User: How can a nanobody grip a surface where aromatic rings and a proline lie among charged side chains, so that covering the greasy parts risks burying a charge without a partner? The target is glutaredoxin-1 from Tylenchina.

Target sequence: MSDAKSFVDEKIQKYKVAVFSKSYCPFCHKAKNALESFSYKPNAFYWLEIEERPDCQEIQDYLHSITGGRSVPRVFVGGKFFGGGDDTAAAHKNGNLQKTLEGVGALQ

Starting nanobody: EVQLVESGGGLVQPGRSLTLSCAASGFTLRDYDIGWYRQAPGKQRELVAAIVGRRIYYADSVKGRFTISRDNAKNSIYLQMNSLRPEDTALYYCAAWSERRNIAYWGQGTQVTVSS

Folding the sequences together gives this model.
Amino acid sequence: MSDAKSFVDEKIQKYKVAVFSKSYCPFCHKAKNALESFSYKPNAFYWLEIEERPDCQEIQDYLHSITGGRSVPRVFVGGKFFGGGDDTAAAHKNGNLQKTLEGVGALQ
Amino acid sequence: EVQLVESGGGLVQPGRSLTLSCAASGFTLRDYDIGWYRQAPGKQRELVAAIVGRRIYYADSVKGRFTISRDNAKNSIYLQMNSLRPEDTALYYCAAWSERRNIAYWGQGTQVTVSS
């Protein structure tokens, strides 16, 4: 069992929102702007910058295998892949992000 | 040695313009995505503008006022900042990165202060 698989799955399962990101990525900044417009329950929101981690490549490989894309951000809501940065920003603009976050009980 | 060096910052009055430059050395800029970021005191660093492949991204707060460009022949990145506001006051950083190579380089920043 891969250490990256166990790590990623644990975060996705534990938090209502889990995001894997790189600090320089403009699409990650778009997703962050959208997601941080909401107020979250304690322990509902997890955000990880992966670029400086020794296991960065292994995490991205695993994310690719479960989402179909290696790019960041990878946004998970309620244990399911929600989308990348453009998907998250579009869902915020049309109200679907709020509905999804409410539906999984992430918001205060 | 790899370096990104920003220049062109300074003190300007609201409504004026500045051009920031970022010179890359020790690597070929053509092979990298690029961006400008800023950080005001007490705030998180935020994206200002980026070129990723053929896509150009601007923060909502700067759309229509700022323009990012690159000149691969001069190994340089630019940010044209028009209609400057006090809220644009920040330390401005350039960055270049390659997802394929898992590499990112950051400059040390140039201060822009917009004040009467």

Expert: It has to match shape and polarity together, across both helices and loops. Every structure and outcome here is computed, and none comes from an experiment. Numbering runs sequentially along each chain, without an antibody scheme.

User: The opening round puts E99M in the binder's CDR3. What happens?

Expert: It is predicted to bind far worse than the start. Binder E99 forms a salt bridge with target K22 and a hydrogen bond to target Y24. The variant has no reliable placement, plausibly because neutral methionine cannot replace those polar interactions.

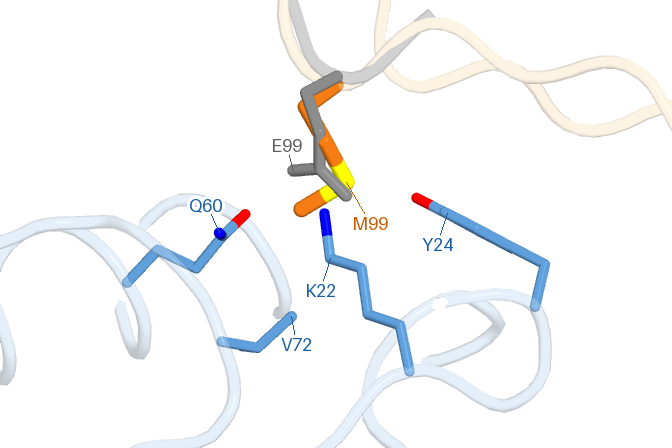
E99M overlaid on the earlier pose near target K22 and Y24, with the old side chain gray, the new one orange and target residues blue. In every panel, a dashed line is a polar contact in that particular model; only those that persist from model to model count as bonds in the text.

User: What about E99L/N102Y, both in CDR3?

Expert: The calculation strongly disfavors the pair. Binder E99 and N102 both engage target K22, so that lysine's partners are replaced together. No dependable pose emerges to show how each substitution contributes.

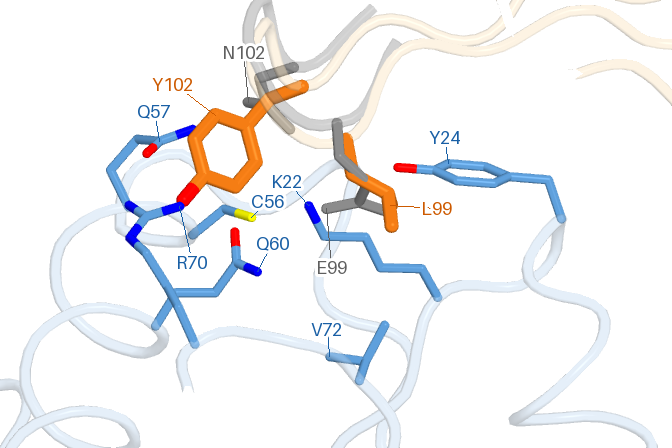
E99L/N102Y overlaid on the earlier pose near target K22, Y24 and Q60.

User: And A50W/N102T?

Expert: This comes out far behind the start. Binder A50, in CDR2, rests against target P26, while binder N102 hydrogen-bonds to target K22. Tryptophan may crowd the proline and threonine may fall short of the lysine, but the variant's position is too uncertain to tell.

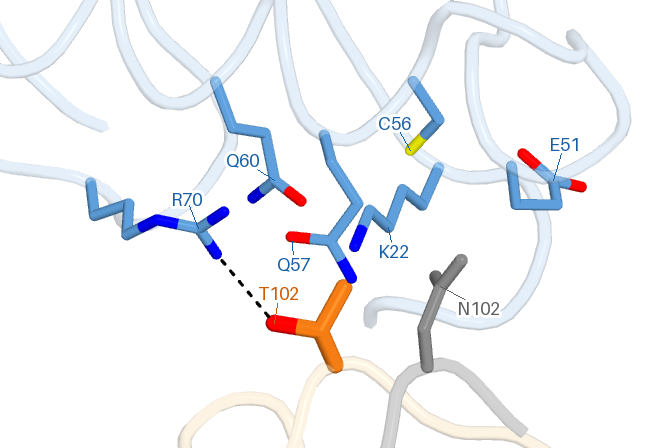
N102T near target K22, E51 and Q57.

User: How does W97Q/A104F in CDR3 fare?

Expert: It is computed to be highly unfavorable. Binder W97 covers target Y24 and P26, and binder A104 also touches that tyrosine. The variant finds no convincing pose. Losing the aromatic face at 97 could be responsible, though this round cannot separate the substitutions.

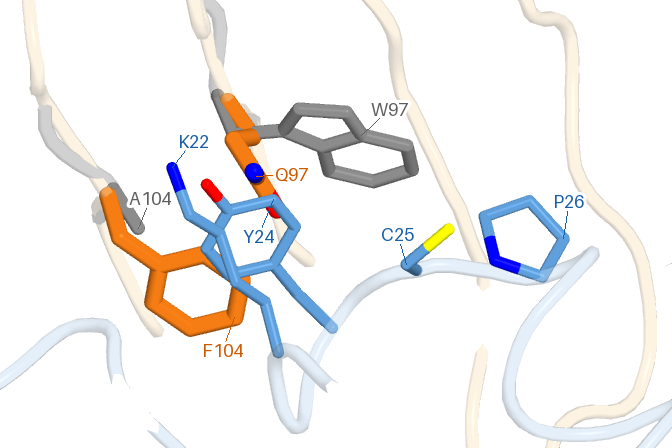
W97Q/A104F overlaid on the earlier pose near target Y24 and P26.

User: What does V52Y/W97F do across CDR2 and CDR3?

Expert: It is predicted to bind better and becomes the best design so far. Binder F97 keeps tryptophan's contacts with target Y24 and P26, while binder Y52 reaches target F27 as well as the P26 that valine touches. A smaller ring at 97 apparently suffices for this nonpolar patch.

Elsewhere, binder Y57 gains a hydrogen bond to target N33, and binder N102 gains one to target Y24. Binder E99 loses its own bond to that tyrosine but now lies against target V72. Both substitutions carry forward, and neither can be credited alone.

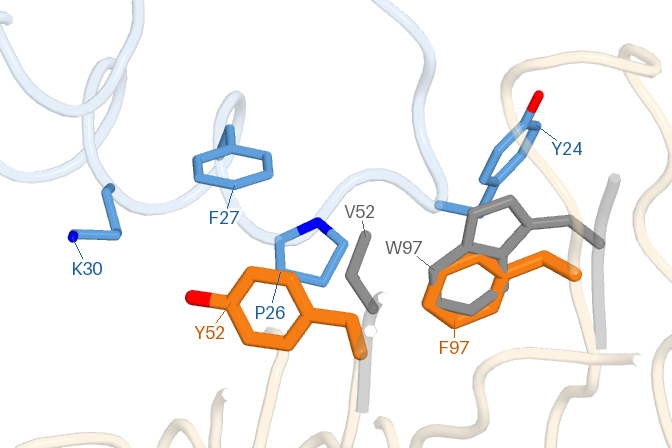
V52Y/W97F near target Y24, P26 and F27.

User: On that background, what about N102Y alone?

Expert: It comes out far behind the best design so far. Binder N102 now hydrogen-bonds to target K22, Y24 and the backbone of E51. With tyrosine the complex is poorly defined, suggesting that a bulky ring cannot reproduce the compact amide's bonding geometry.

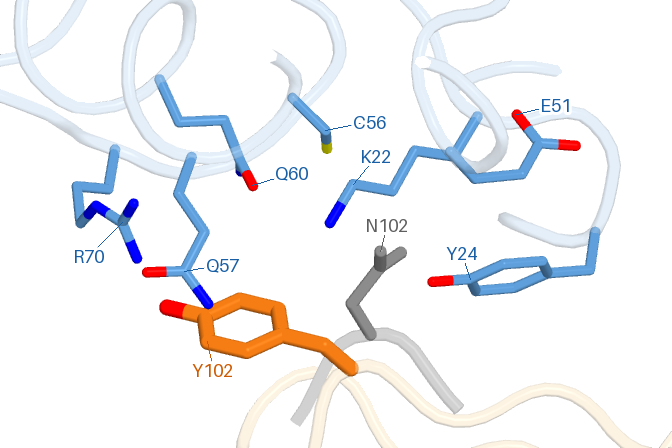
N102Y overlaid on the earlier pose near target K22, Y24 and E51.

User: What follows from A104S?

Expert: The calculation disfavors it. Serine touches target Y24 just as alanine does, but binder A50 loses contact with target P26, and binder Y57 with target K30 and N33. The hydroxyl may suit the ring's surroundings poorly and shift the binder, though the local contact does not explain the result.

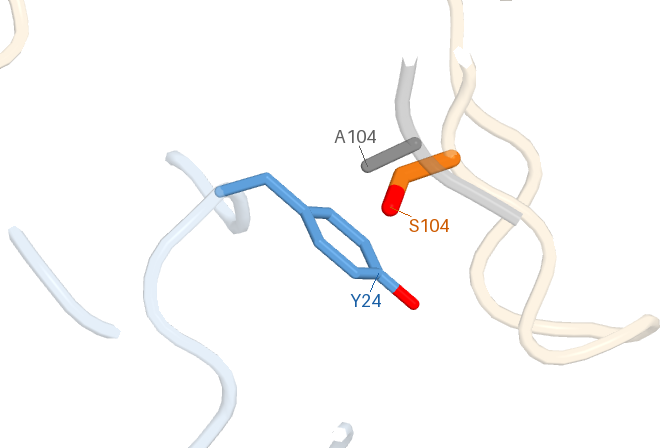
A104S beside target Y24.

User: And Y52F/N102M?

Expert: Predicted binding is far worse. Binder 52 keeps a ring of the kind that meets target P26 and F27, but binder 102 loses the amide that bonds to target K22, Y24 and E51. That loss seems the likelier cause, although there is no trustworthy pose and Y52F is not tested alone.

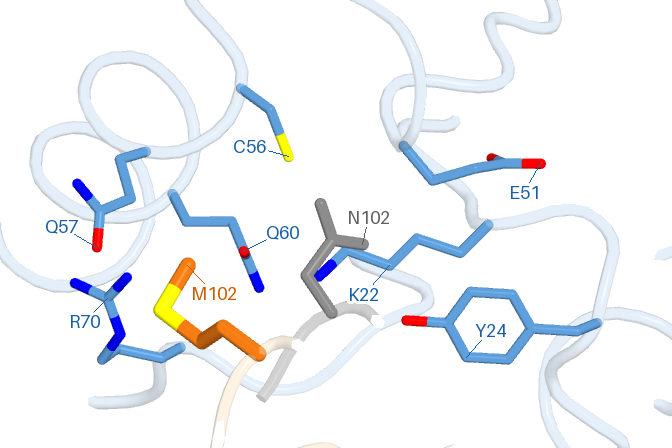
N102M near target K22, Y24 and E51.

User: How about F97L?

Expert: It is strongly disfavored by the calculation. Binder F97 lies against target Y24 and P26, and with leucine the binder cannot be placed reliably. Hydrophobicity alone seems insufficient, perhaps because a flat ring fits tyrosine and proline more closely than a branched chain does.

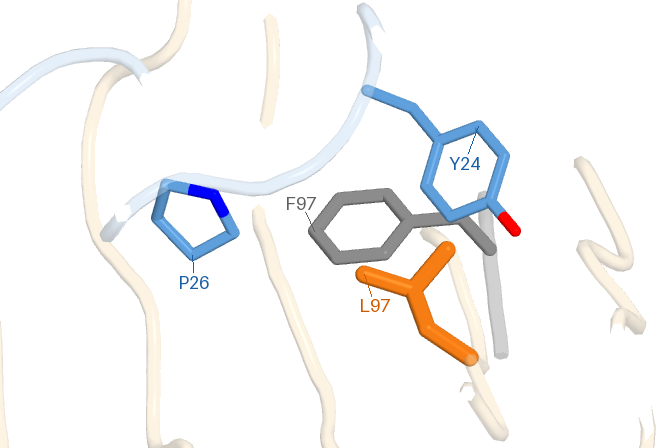
F97L beside target Y24 and P26.

User: What happens with E99K?

Expert: It is computed to be very unfavorable. Binder E99 pairs with target K22, hydrogen-bonds to target Q60 and touches target Y24 and V72. Lysine would put like charges together, a plausible reason why no clear binding arrangement appears.

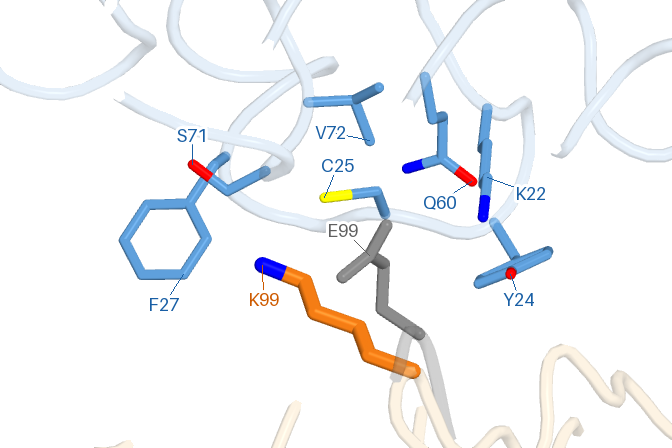
E99K overlaid on the earlier pose near target K22, Q60 and V72.

User: What about Y57I in CDR2 with A104F, making Y57I/A104F?

Expert: The pair comes out ahead in the prediction and joins V52Y/W97F in the best design so far. Binder I57 gives up tyrosine's hydrogen bond to target N33, but keeps contact with target K30 and adds F27. Binder F104 extends beyond target Y24 to E51 and E52. In the framework, binder Y37 gains packing against target H29, and the backbone of binder L47 hydrogen-bonds to that histidine.

Broader packing may explain the gain, though neither substitution is isolated. Since A104F is accommodated here, W97Q looks more suspect in the earlier pair.

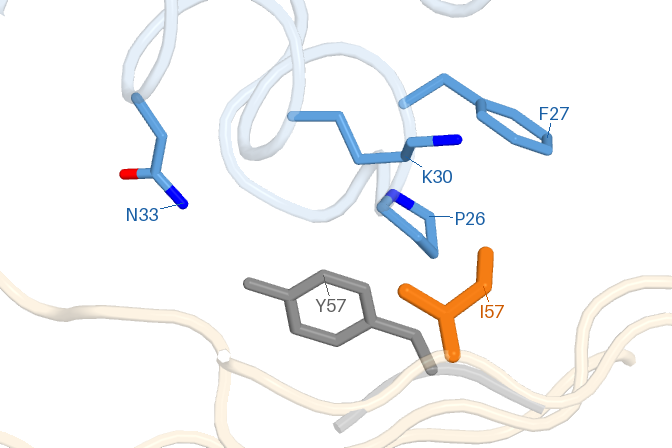
Y57I near target F27, K30 and N33.

User: How does E99D compare?

Expert: It is predicted to bind worse. Aspartate keeps the salt bridge to target K22 and hydrogen-bonds to target Y24, but lacks glutamate's contacts with target Q60 and V72. Binder N102 also loses its bonds to target Y24 and the E51 backbone. Glutamate's extra methylene thus appears to matter alongside its charge.

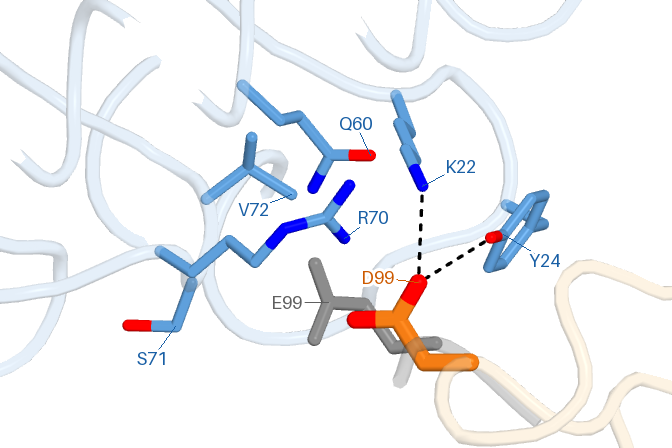
E99D near target K22, Y24, Q60 and V72.

User: And A50K?

Expert: That falls far behind in the prediction. Binder A50 offers just a methyl group to target P26, and the lysine variant has no settled pose. A long, charged side chain probably lacks both room and a partner there.

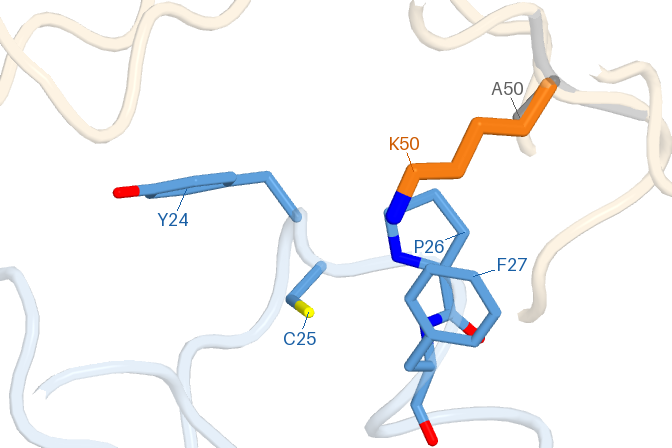
A50K overlaid on the earlier pose near target P26 and F27.

User: What does E99R/N102P give?

Expert: The calculation disfavors it heavily. Binder R99 makes no consistent target contact, and binder P102 only grazes target Q57, so their predecessors' bonds around target K22 are gone. Arginine may be repelled by the lysine, while proline lacks a hydrogen-bond donor and could reshape the loop.

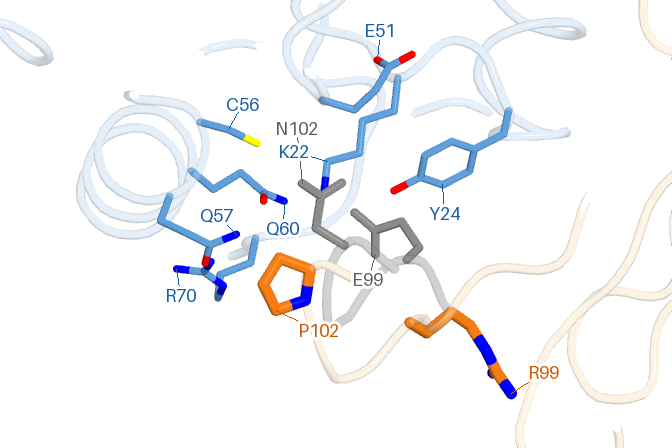
E99R/N102P near target K22, Y24 and Q57.

User: And E99M/N102G at the same positions?

Expert: This is computed to be unfavorable. Binder M99 rests against target Y24 and C25, and binder G102 merely brushes that tyrosine. The nonpolar contact apparently does not repay the lost salt bridge to target K22 and the surrounding hydrogen bonds.

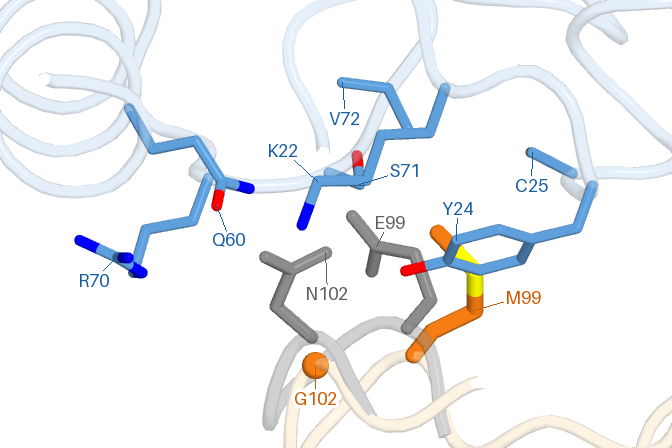
E99M/N102G near target K22, Y24 and C25.

User: How does Y52W/F97V do?

Expert: It comes out behind in the prediction. Binder W52 adds target Y24 to the contacts with P26 and F27, while binder V97 keeps target Y24 but loses P26. Binder E99 gains a hydrogen bond to target Y24, yet binder N102 loses its bonds to target K22, Y24 and E51. Moving bulk from CDR3 to CDR2 may unsettle that polar cluster.

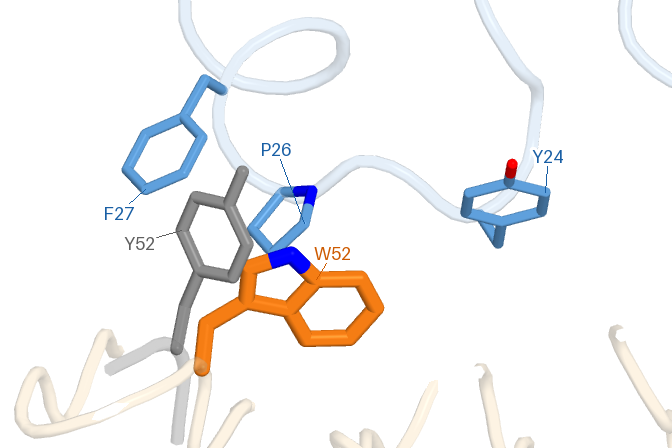
Y52W near target Y24, P26 and F27.

User: What about I57N?

Expert: It is predicted to bind far worse. Binder I57 lies against target F27 and K30, whereas asparagine touches only target P26, and binder N102 loses its bond to target Y24. An amide is probably a poor match for a phenyl ring and the hydrocarbon stem of a lysine.

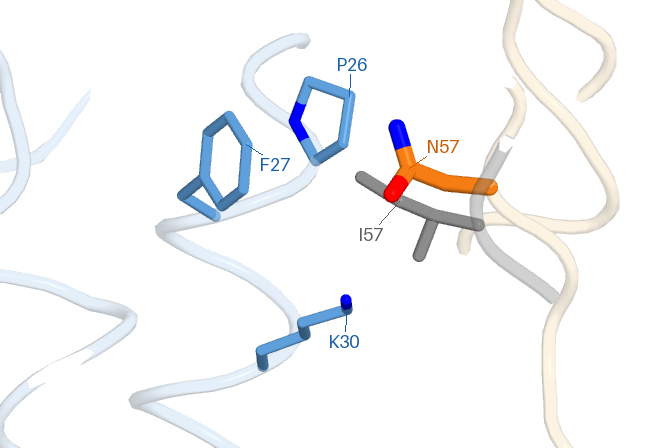
I57N near target P26, F27 and K30.

User: And Y52V, which restores the starting residue?

Expert: The calculation favors it, and it becomes the best design so far. Valine touches target P26 and F27 just as tyrosine does, so the contacts do not explain the gain. The result hints that W97F drives the earlier V52Y/W97F improvement, although the background now differs.

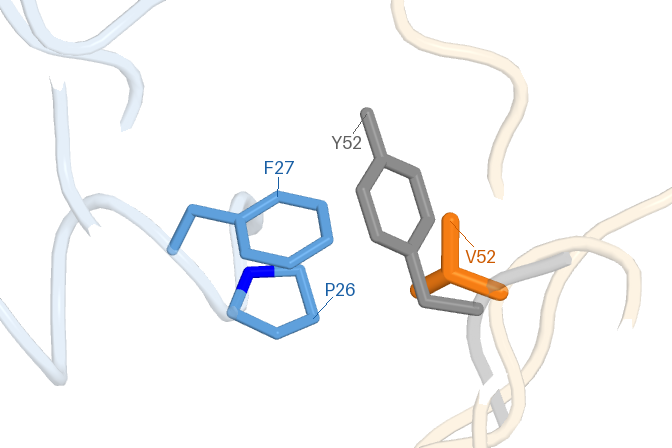
Y52V beside target P26 and F27.

User: Which design is best overall?

Expert: The one carrying Y57I/W97F/A104F, which is predicted to bind far better than the start and has a confidently modelled interface.

Its sequence: EVQLVESGGGLVQPGRSLTLSCAASGFTLRDYDIGWYRQAPGKQRELVAAIVGRRIIYADSVKGRFTISRDNAKNSIYLQMNSLRPEDTALYYCAAFSERRNIFYWGQGTQVTVSS

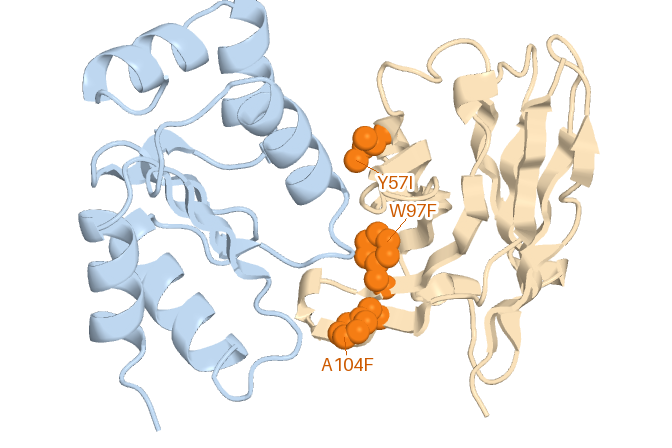
The whole final complex, with the target pale blue, the binder pale orange and the Y57I/W97F/A104F side chains as orange spheres.

User: So what does this target want from a binder?

Expert: The predictions favor nonpolar cover over target Y24, P26 and F27. On the binder, that means an aromatic ring at 97, a small alanine at 50, valine over tyrosine at 52, and isoleucine at 57 together with phenylalanine at 104. Binder framework residues Y37, L47 and W106 extend the cover around target Y24, P26 and H29, and binder R55 pairs with target D86, though no round tests those positions.

Beside that patch, the predictions favor precise polar partners for target K22. Binder E99 supplies a negative charge with the reach to meet target Q60 and V72, and binder N102 supplies a compact amide that also bonds to target Y24 and the E51 backbone.

They argue against shortening, neutralizing or reversing the charge of the binder's acid at 99, replacing the amide at 102, removing the ring at 97, and placing polar or charged side chains at 50, 57 or 104.